Interviewer: The target is an ArsR family transcriptional regulator from Acidipropionibacterium acidipropionici. Its site is a mostly helical surface with adjoining loops and a strand, and the binder is a nanobody.

Target sequence: MSDAKGTPSDDDLVFKALASPVRRQILDLLKESPRTTGEVCAKVQGLDRTTVLQHLRVLERAGIVNGDKVGRQRRLTLAPLPIKRIYDRWIGDYARAAVDLLESLGQ

Starting nanobody: EVKLVESGGGLVQPGGSLRLSCAASGSSFSDLWVGWYRQTPGKQRDLVADIDDRGIIKYGDSVKGRFTISRDNTKNTVYLQMNSLKPEDTAVYYCYGATDGARIYWGQGTQVTVSS

Predicted complex (target, then binder):
Amino acid sequence: MSDAKGTPSDDDLVFKALASPVRRQILDLLKESPRTTGEVCAKVQGLDRTTVLQHLRVLERAGIVNGDKVGRQRRLTLAPLPIKRIYDRWIGDYARAAVDLLESLGQ
Amino acid sequence: EVKLVESGGGLVQPGGSLRLSCAASGSSFSDLWVGWYRQTPGKQRDLVADIDDRGIIKYGDSVKGRFTISRDNTKNTVYLQMNSLKPEDTAVYYCYGATDGARIYWGQGTQVTVSS
């Protein structure tokens, strides 16, 4: 697993990848268990196979889904570290700032 | 790299039939997901039918029961048998192939026109 996704452009890829309900659905499926590409296609209802493949490519480019060939099948797994880096860098710090502001107002 | 060439399009009357063929060259055909999309002017491409590498078939709702997709791995070819054609089936039909679920290849398209 590559963990070299710390550049600013890597953050943009993760934000873009997360900005889709379908891609978030795929991530939830992979959080439950690893799955083949075909299994993801079968579970994401209402979308064609080619559309699901395009979403998977976005997730893989962002480094939050890994695809490994196991025999004839491609096994997809969740790689959550880039999401944690977004939380630590962009969400956690801003939540702390909001708490600090409330404290300064005497609340 | 995969190259796809469609054939079999043309003009047909309503209620008629056509058979489209798509010959593939390049990567191992039996590992490809293969199928057909169609596009009318001003609209996005819509799924007509596809077959994955395990032989599982999916059809678009508007063609189910009228169209049949098949593949012949010895000839590296995917076919679309179109029966009971309607004017609404008029479109450019594109063959597609996908390798390992990651890269998608498209043919140049073949025109199908259903008109009296």
């Amino acid at each position: 697993m590559s963990d070299a996704k710390g550049t600013p452009s890597d953050d943009d890829l993760v934000f873009k990848a997360l900005a889709s309900p379908v891609r978030r659905q795929i991530l939830d499926l992979l959080k439950e268990s690893p799955r083949t590409t075909g299994e993801v296609c079968a579970k994401v209802q209402g979308l064609d196979r080619t559309t699901v493949l395009q979403h998977l490519r976005v997730l893989e480019r962002a480094g939050i889904v890994n695809g490994d060939k196991v025999g004839r099948q491609r096994r997809l797994t969740l790689a959550p570290l880039p999401i944690k880096r977004i939380y630590d860098r962009w969400i956690g710090d801003y939540a702390r700032a909001a708490v600090d502001l409330l404290e300064s107002l005497g609340q | 790299e995969v190259k796809l060439v469609e054939s079999g399009g043309g003009l047909v009357q309503p209620g008629g039939s056509l058979r489209l063929s798509c010959a593939a060259s390049g990567s191992s055909f039996s590992d490809l997901w293969v199928g057909w999309y169609r596009q009318t002017p001003g609209k996005q491409r819509d799924l007509v039918a596809d077959i994955d590498d395990r032989g599982i078939i999916k059809y678009g709702d508007s063609v189910k029961g009228r169209f049949t997709i098949s593949r012949d791995n010895t000839k590296n070819t995917v076919y679309l048998q179109m029966n009971s054609l309607k004017p609404e089936d008029t479109a450019v039909y594109y063959c597609y192939g996908a390798t390992d679920g990651a890269r998608i290849y498209w043919g140049q398209g073949t025109q199908v026109t259903v008109s009296s």

How do they meet?

Designer: Every structure and binding effect here is computed, and none is measured. Numbering is sequential along each chain, with no antibody scheme. Binder W33 in CDR1 rests against target T37, G38, C41, R49 and L53. Binder D50 and D52 in CDR2 form salt bridges with target R49, while framework Y37 hydrogen-bonds to target D48 and T50.

Interviewer: The first round is Y96K/A102I, in the binder's CDR3. Y96 lies against target T50, and A102 makes a backbone hydrogen bond to target R57. What happens?

Designer: The variant is predicted to bind far worse, with no reliable placement on the target. Trading an aromatic ring for a positive charge may suit this arginine-rich site poorly, though either replacement could be responsible.

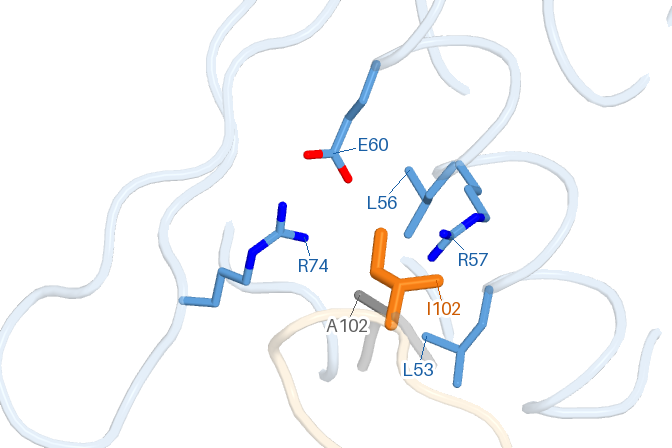
A102I on the earlier pose, with the old side chain gray, the new one orange and target residues, including L53 and R57, blue. In every panel, a dashed line is a polar contact in that particular model; a bond that most other predictions lack is treated as absent in the text.

Interviewer: Next, from the start again, comes I51T/D100E/G101Y. In CDR2, I51 grazes target R49. In CDR3, D100 leans on target R74, and G101 just reaches target T37 and L53.

Designer: Together they are predicted to be harmless but no real help, so none is kept. Binder E100 hydrogen-bonds to the backbone of target G38, and Y101 lies against target K69 and R74. The new contacts may simply offset what is given up.

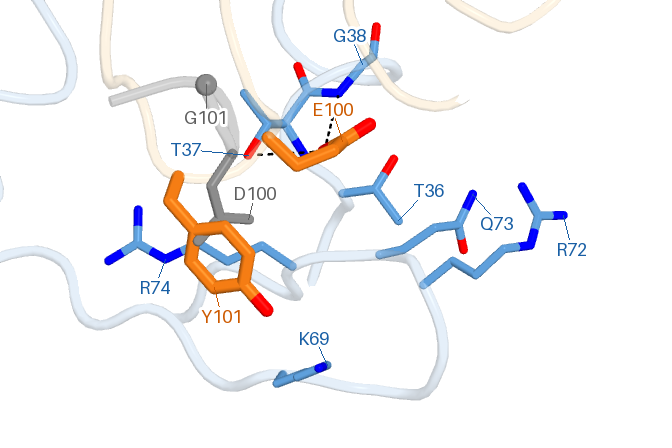
D100E/G101Y with target G38, K69 and R74.

Interviewer: What about S30K/I51L? S30, in CDR1, only brushes target R72, as I51 does target R49.

Designer: The modelled interaction gets weaker and the pose is uncertain, so the starting design stays. Lysine near an arginine could be repelled, but such faint contacts explain little.

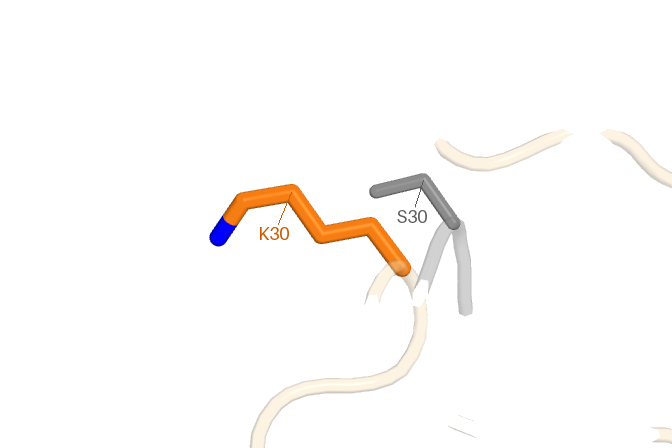
S30K, with no target residue close enough to be drawn.

Interviewer: Then I51T/D53N, both in CDR2, where I51 skims target R49 and D53 skims target R72.

Designer: This pair is predicted to bind better and becomes the best design so far. Binder N53 hydrogen-bonds to the backbone of target R72, while T51 stays peripheral. Binder S30 gains a backbone hydrogen bond to that arginine, K58 settles against target R49, and A102 loses its bond to target R57. Unlike aspartate, asparagine can donate a hydrogen bond to a backbone carbonyl, a plausible reason, although it is not tried alone.

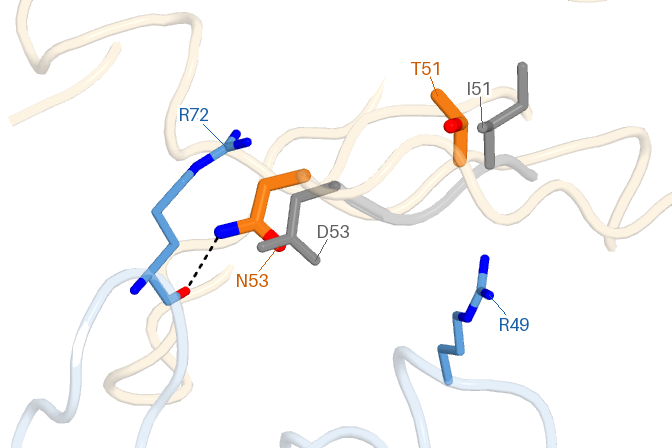
I51T/D53N with target R49 and R72.

Interviewer: On that design, how does W33D/D52W fare? W33 covers the target patch from T37 to L53, and D52 pairs with target R49.

Designer: It is predicted to be very harmful and is dropped, with no dependable pose. The swap removes both a broad ring and a salt bridge, probably dismantling the surroundings of target R49.

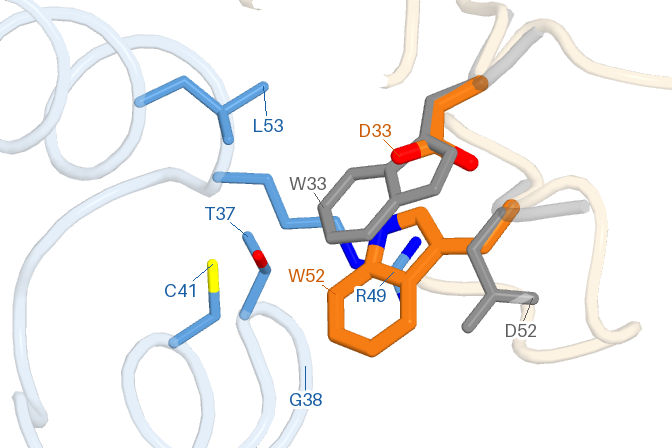
W33D/D52W on the earlier pose, with target C41, R49 and L53.

Interviewer: And I56R/D100Y? I56, in CDR2, makes a backbone hydrogen bond to target R49. D100 now has a salt bridge with target K69 and rests on target R74.

Designer: Predicted binding is much worse than for the best design so far, and no clear pose emerges. I suspect the added arginine sits badly near target R49, while tyrosine cannot replace the salt bridge.

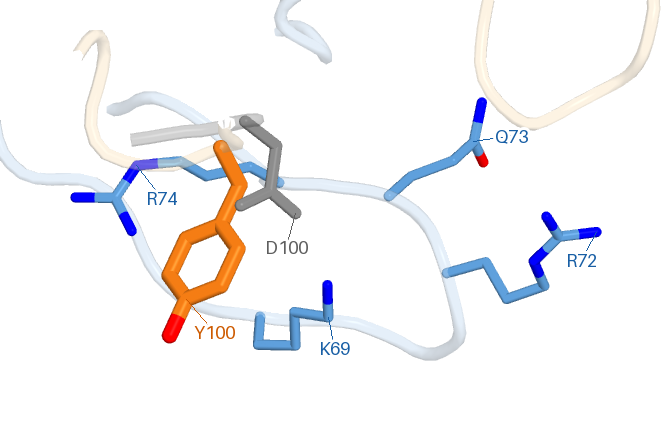
D100Y on the earlier pose, with target K69 and R74.

Interviewer: K58R/A98S follows. K58, in CDR2, lies against target R49 despite their like charges, and A98, in CDR3, hardly reaches target L53.

Designer: The modelled interaction gets far weaker, leaving the placement unresolved, and neither is kept. Arginine's larger charged group might crowd target R49, but the contacts do not really explain so large an effect.

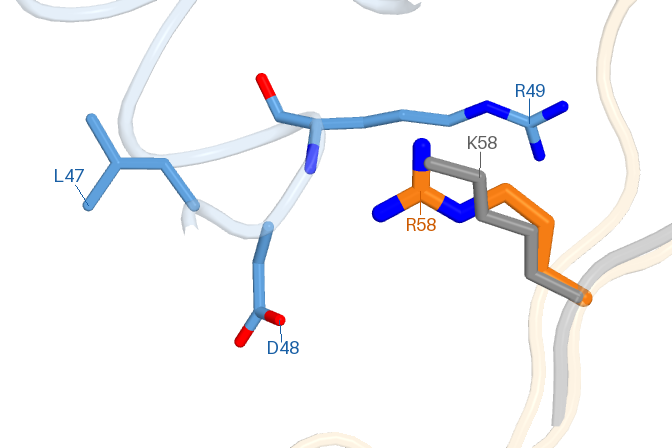
K58R on the earlier pose, with target L47, D48 and R49.

Interviewer: What of D52E/I104S? D52 has its salt bridge to target R49, and I104, in CDR3, sits against target T50 and Q54.

Designer: That variant is predicted to bind far worse, has no trustworthy pose and is set aside. Glutamate keeps the charge but adds a carbon, which may misplace it, and serine gives up isoleucine's nonpolar bulk. Either could matter.

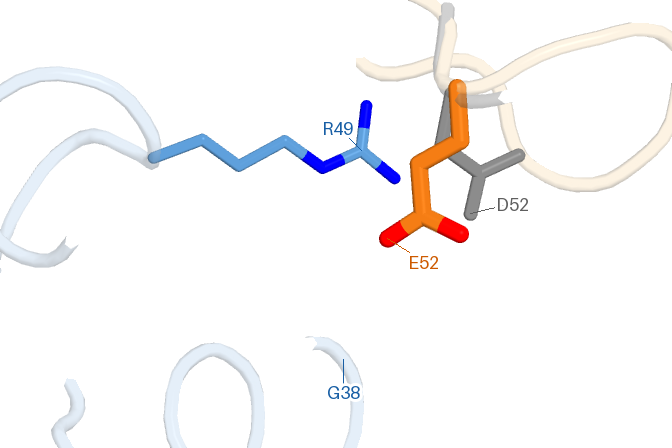
D52E on the earlier pose, with target G38 and R49.

Interviewer: Now W33Y/N53S. W33 spans its patch around target C41, and N53 bonds to the backbone of target R72.

Designer: These replacements are predicted to be strongly harmful and are discarded. With no settled pose, I can only infer that tyrosine covers too little surface, or that serine is too short to reach the backbone.

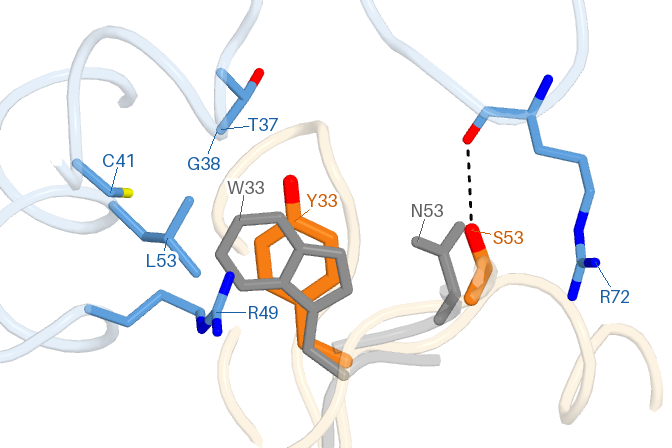
W33Y/N53S with target C41, R49, L53 and R72.

Interviewer: How about I56S/D100T/G101L? I56 has its backbone bond to target R49, D100 contacts target K69 and R74, and G101 brushes that same R74.

Designer: The modelled interaction becomes much weaker, without a credible pose, so the best design so far stands. Threonine loses the charge that pairs with target K69, and leucine may restrict a loop shape that glycine allows.

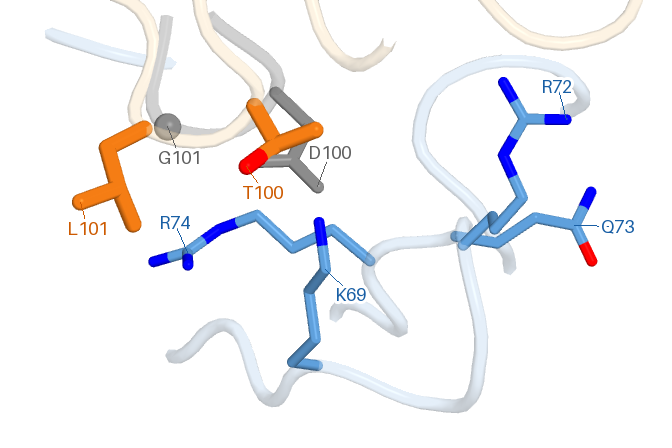
D100T/G101L on the earlier pose, with target K69 and R74.

Interviewer: Next is W33L/D100G, changing the ring over target C41 and L53 and the acid beside target K69 and R74.

Designer: It is expected to bind far worse and is not kept. Its position on the target is uncertain. Leucine is hydrophobic but lacks tryptophan's flat face, and glycine removes the salt bridge, so both may contribute.

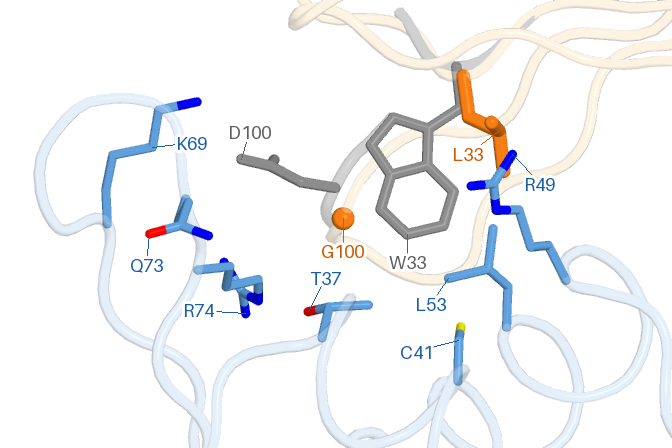
W33L/D100G on the earlier pose, with target C41, L53, K69 and R74.

Interviewer: And D100E/A102G? D100 has those same contacts, and A102 now rests on target L53.

Designer: The modelled interaction gets stronger, making this the best design so far. Binder E100 gives up the salt bridge but lies along target Q73 and R74, hydrogen-bonding to the latter's backbone. G102 only grazes target L53 and R57. Longer reach and a more flexible loop may work together, since D100E brings no predicted gain in its earlier combination.

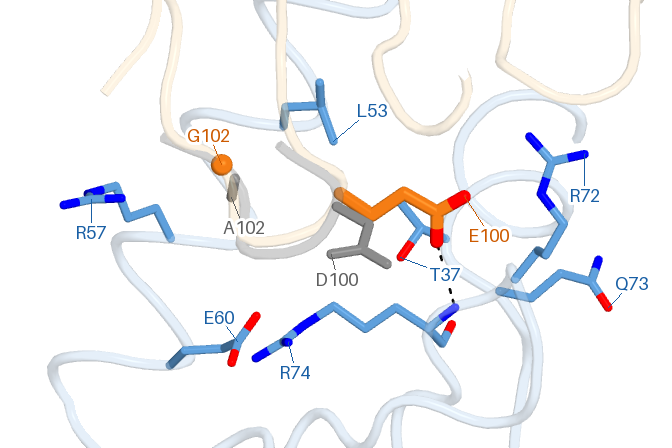
D100E/A102G with target L53, R57, Q73 and R74.

Interviewer: From there comes R54I/G101Y/R103D. R54, in CDR2, leans on target Q73. In CDR3, G101 skims target R57 and R74, and R103 sits near the like charge of target R57.

Designer: The trio is predicted to be helpful and is carried forward. Binder D103 forms a salt bridge with target R57, Y101 rests on target R74, and I54 keeps the contact with target Q73. Binder E100 also gains a hydrogen bond to target T37, and G102 a backbone one to target R57. Turning repulsion into attraction is an appealing explanation, but the three replacements share the credit.

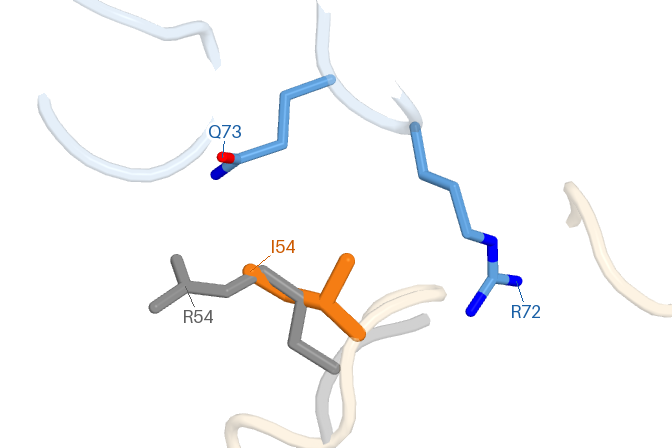
R54I with target R72 and Q73.

Interviewer: What does D50E/N53D do to that design? D50 pairs with target R49, and N53 has hydrogen bonds with target R72, including to its backbone.

Designer: It is predicted to bind much worse, with no convincing pose, and is dropped. The longer acid may fit target R49 poorly, and aspartate at binder position 53 loses the amide's hydrogen-bond donor.

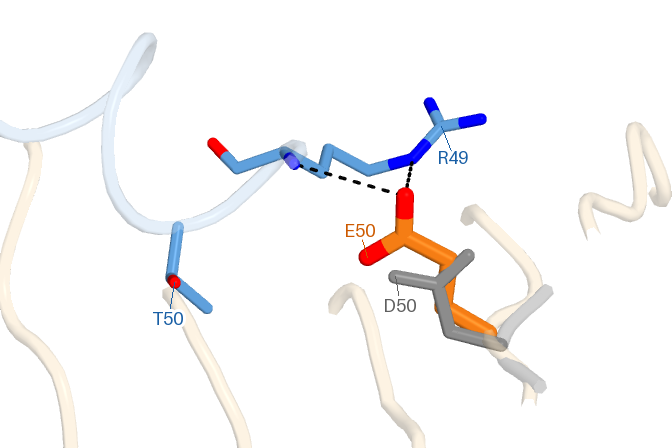
D50E with target R49 and T50.

Interviewer: Then N53D/K58L/E100D. N53 bonds to target R72, K58 now just brushes target L47 and R49, and E100 bonds to target T37 and the backbone of target R74.

Designer: The set is predicted to be very harmful, so it is left behind. No pose is reliable, but losing the amide and shortening the acid could break both links to the target's backbone. The part played by K58L is unclear.

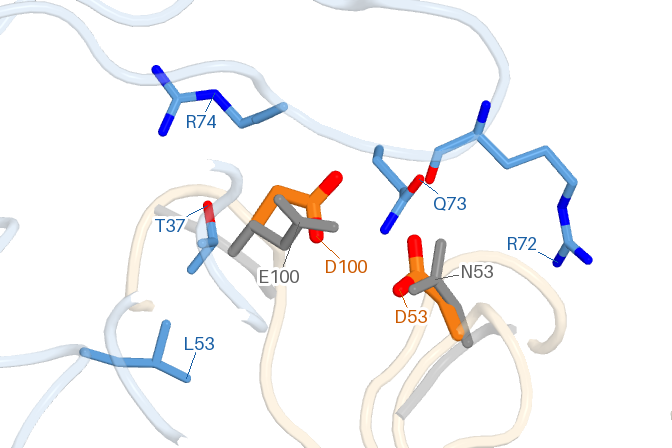
N53D/E100D on the earlier pose, with target T37, R72 and R74.

Interviewer: And W33L/Y96S? W33 still covers target T37, G38, C41, R49 and L53, and Y96 lies against target T50.

Designer: The modelled interaction gets far weaker, and neither is kept. Binder L33 retains only target R49 from that patch, and S96 has no steady contact. Binder L47 gains contact with target D48, and D50 and D52 add contacts with target R49, but E100 loses its hydrogen bonds to target T37 and R74. Removing the rings seems to let the binder shift.

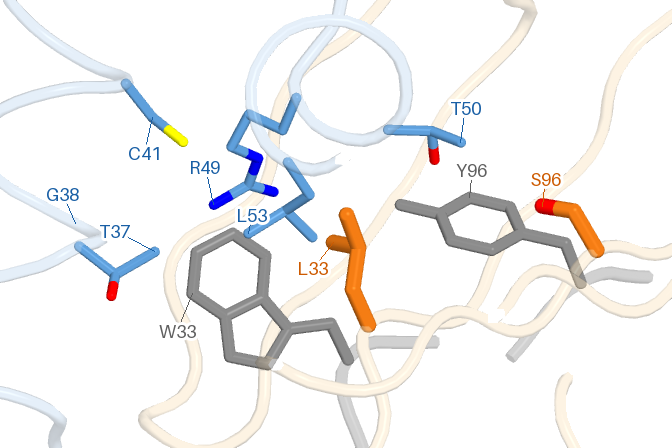
W33L/Y96S with target T37, C41, R49, T50 and L53.

Interviewer: Which design comes out best overall?

Designer: The one carrying I51T/D53N/R54I/D100E/G101Y/A102G/R103D. It is predicted to bind far better than the start, with a confidently modelled interface.

Final nanobody: EVKLVESGGGLVQPGGSLRLSCAASGSSFSDLWVGWYRQTPGKQRDLVADTDNIGIIKYGDSVKGRFTISRDNTKNTVYLQMNSLKPEDTAVYYCYGATEYGDIYWGQGTQVTVSS

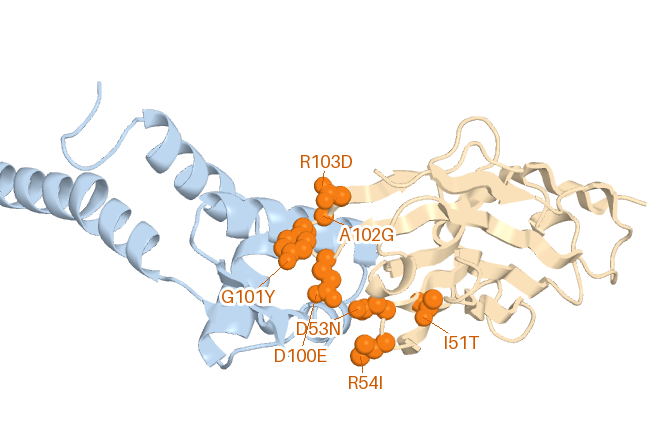
The whole final complex, with the target pale blue, the binder pale orange and side chains that differ from the start as orange spheres.

Interviewer: So what does this target want from a binder?

Designer: The predictions favor an aromatic and nonpolar centre: binder W33 across the helical patch, with Y37, Y96 and I104 around target T50. They favor acids facing arginines, with aspartates at binder positions 50 and 52 near target R49 and at 103 opposite target R57. Along target R72 to R74, they favor binder N53 and E100 for hydrogen bonds to the backbone, I54 and Y101 for packing, and a flexible G102 nearby.

They disfavor shrinking the central rings, adding positive charge near the target's arginines, and assuming that aspartate and glutamate are interchangeable. Because every round combines replacements, these preferences for individual positions remain inferences.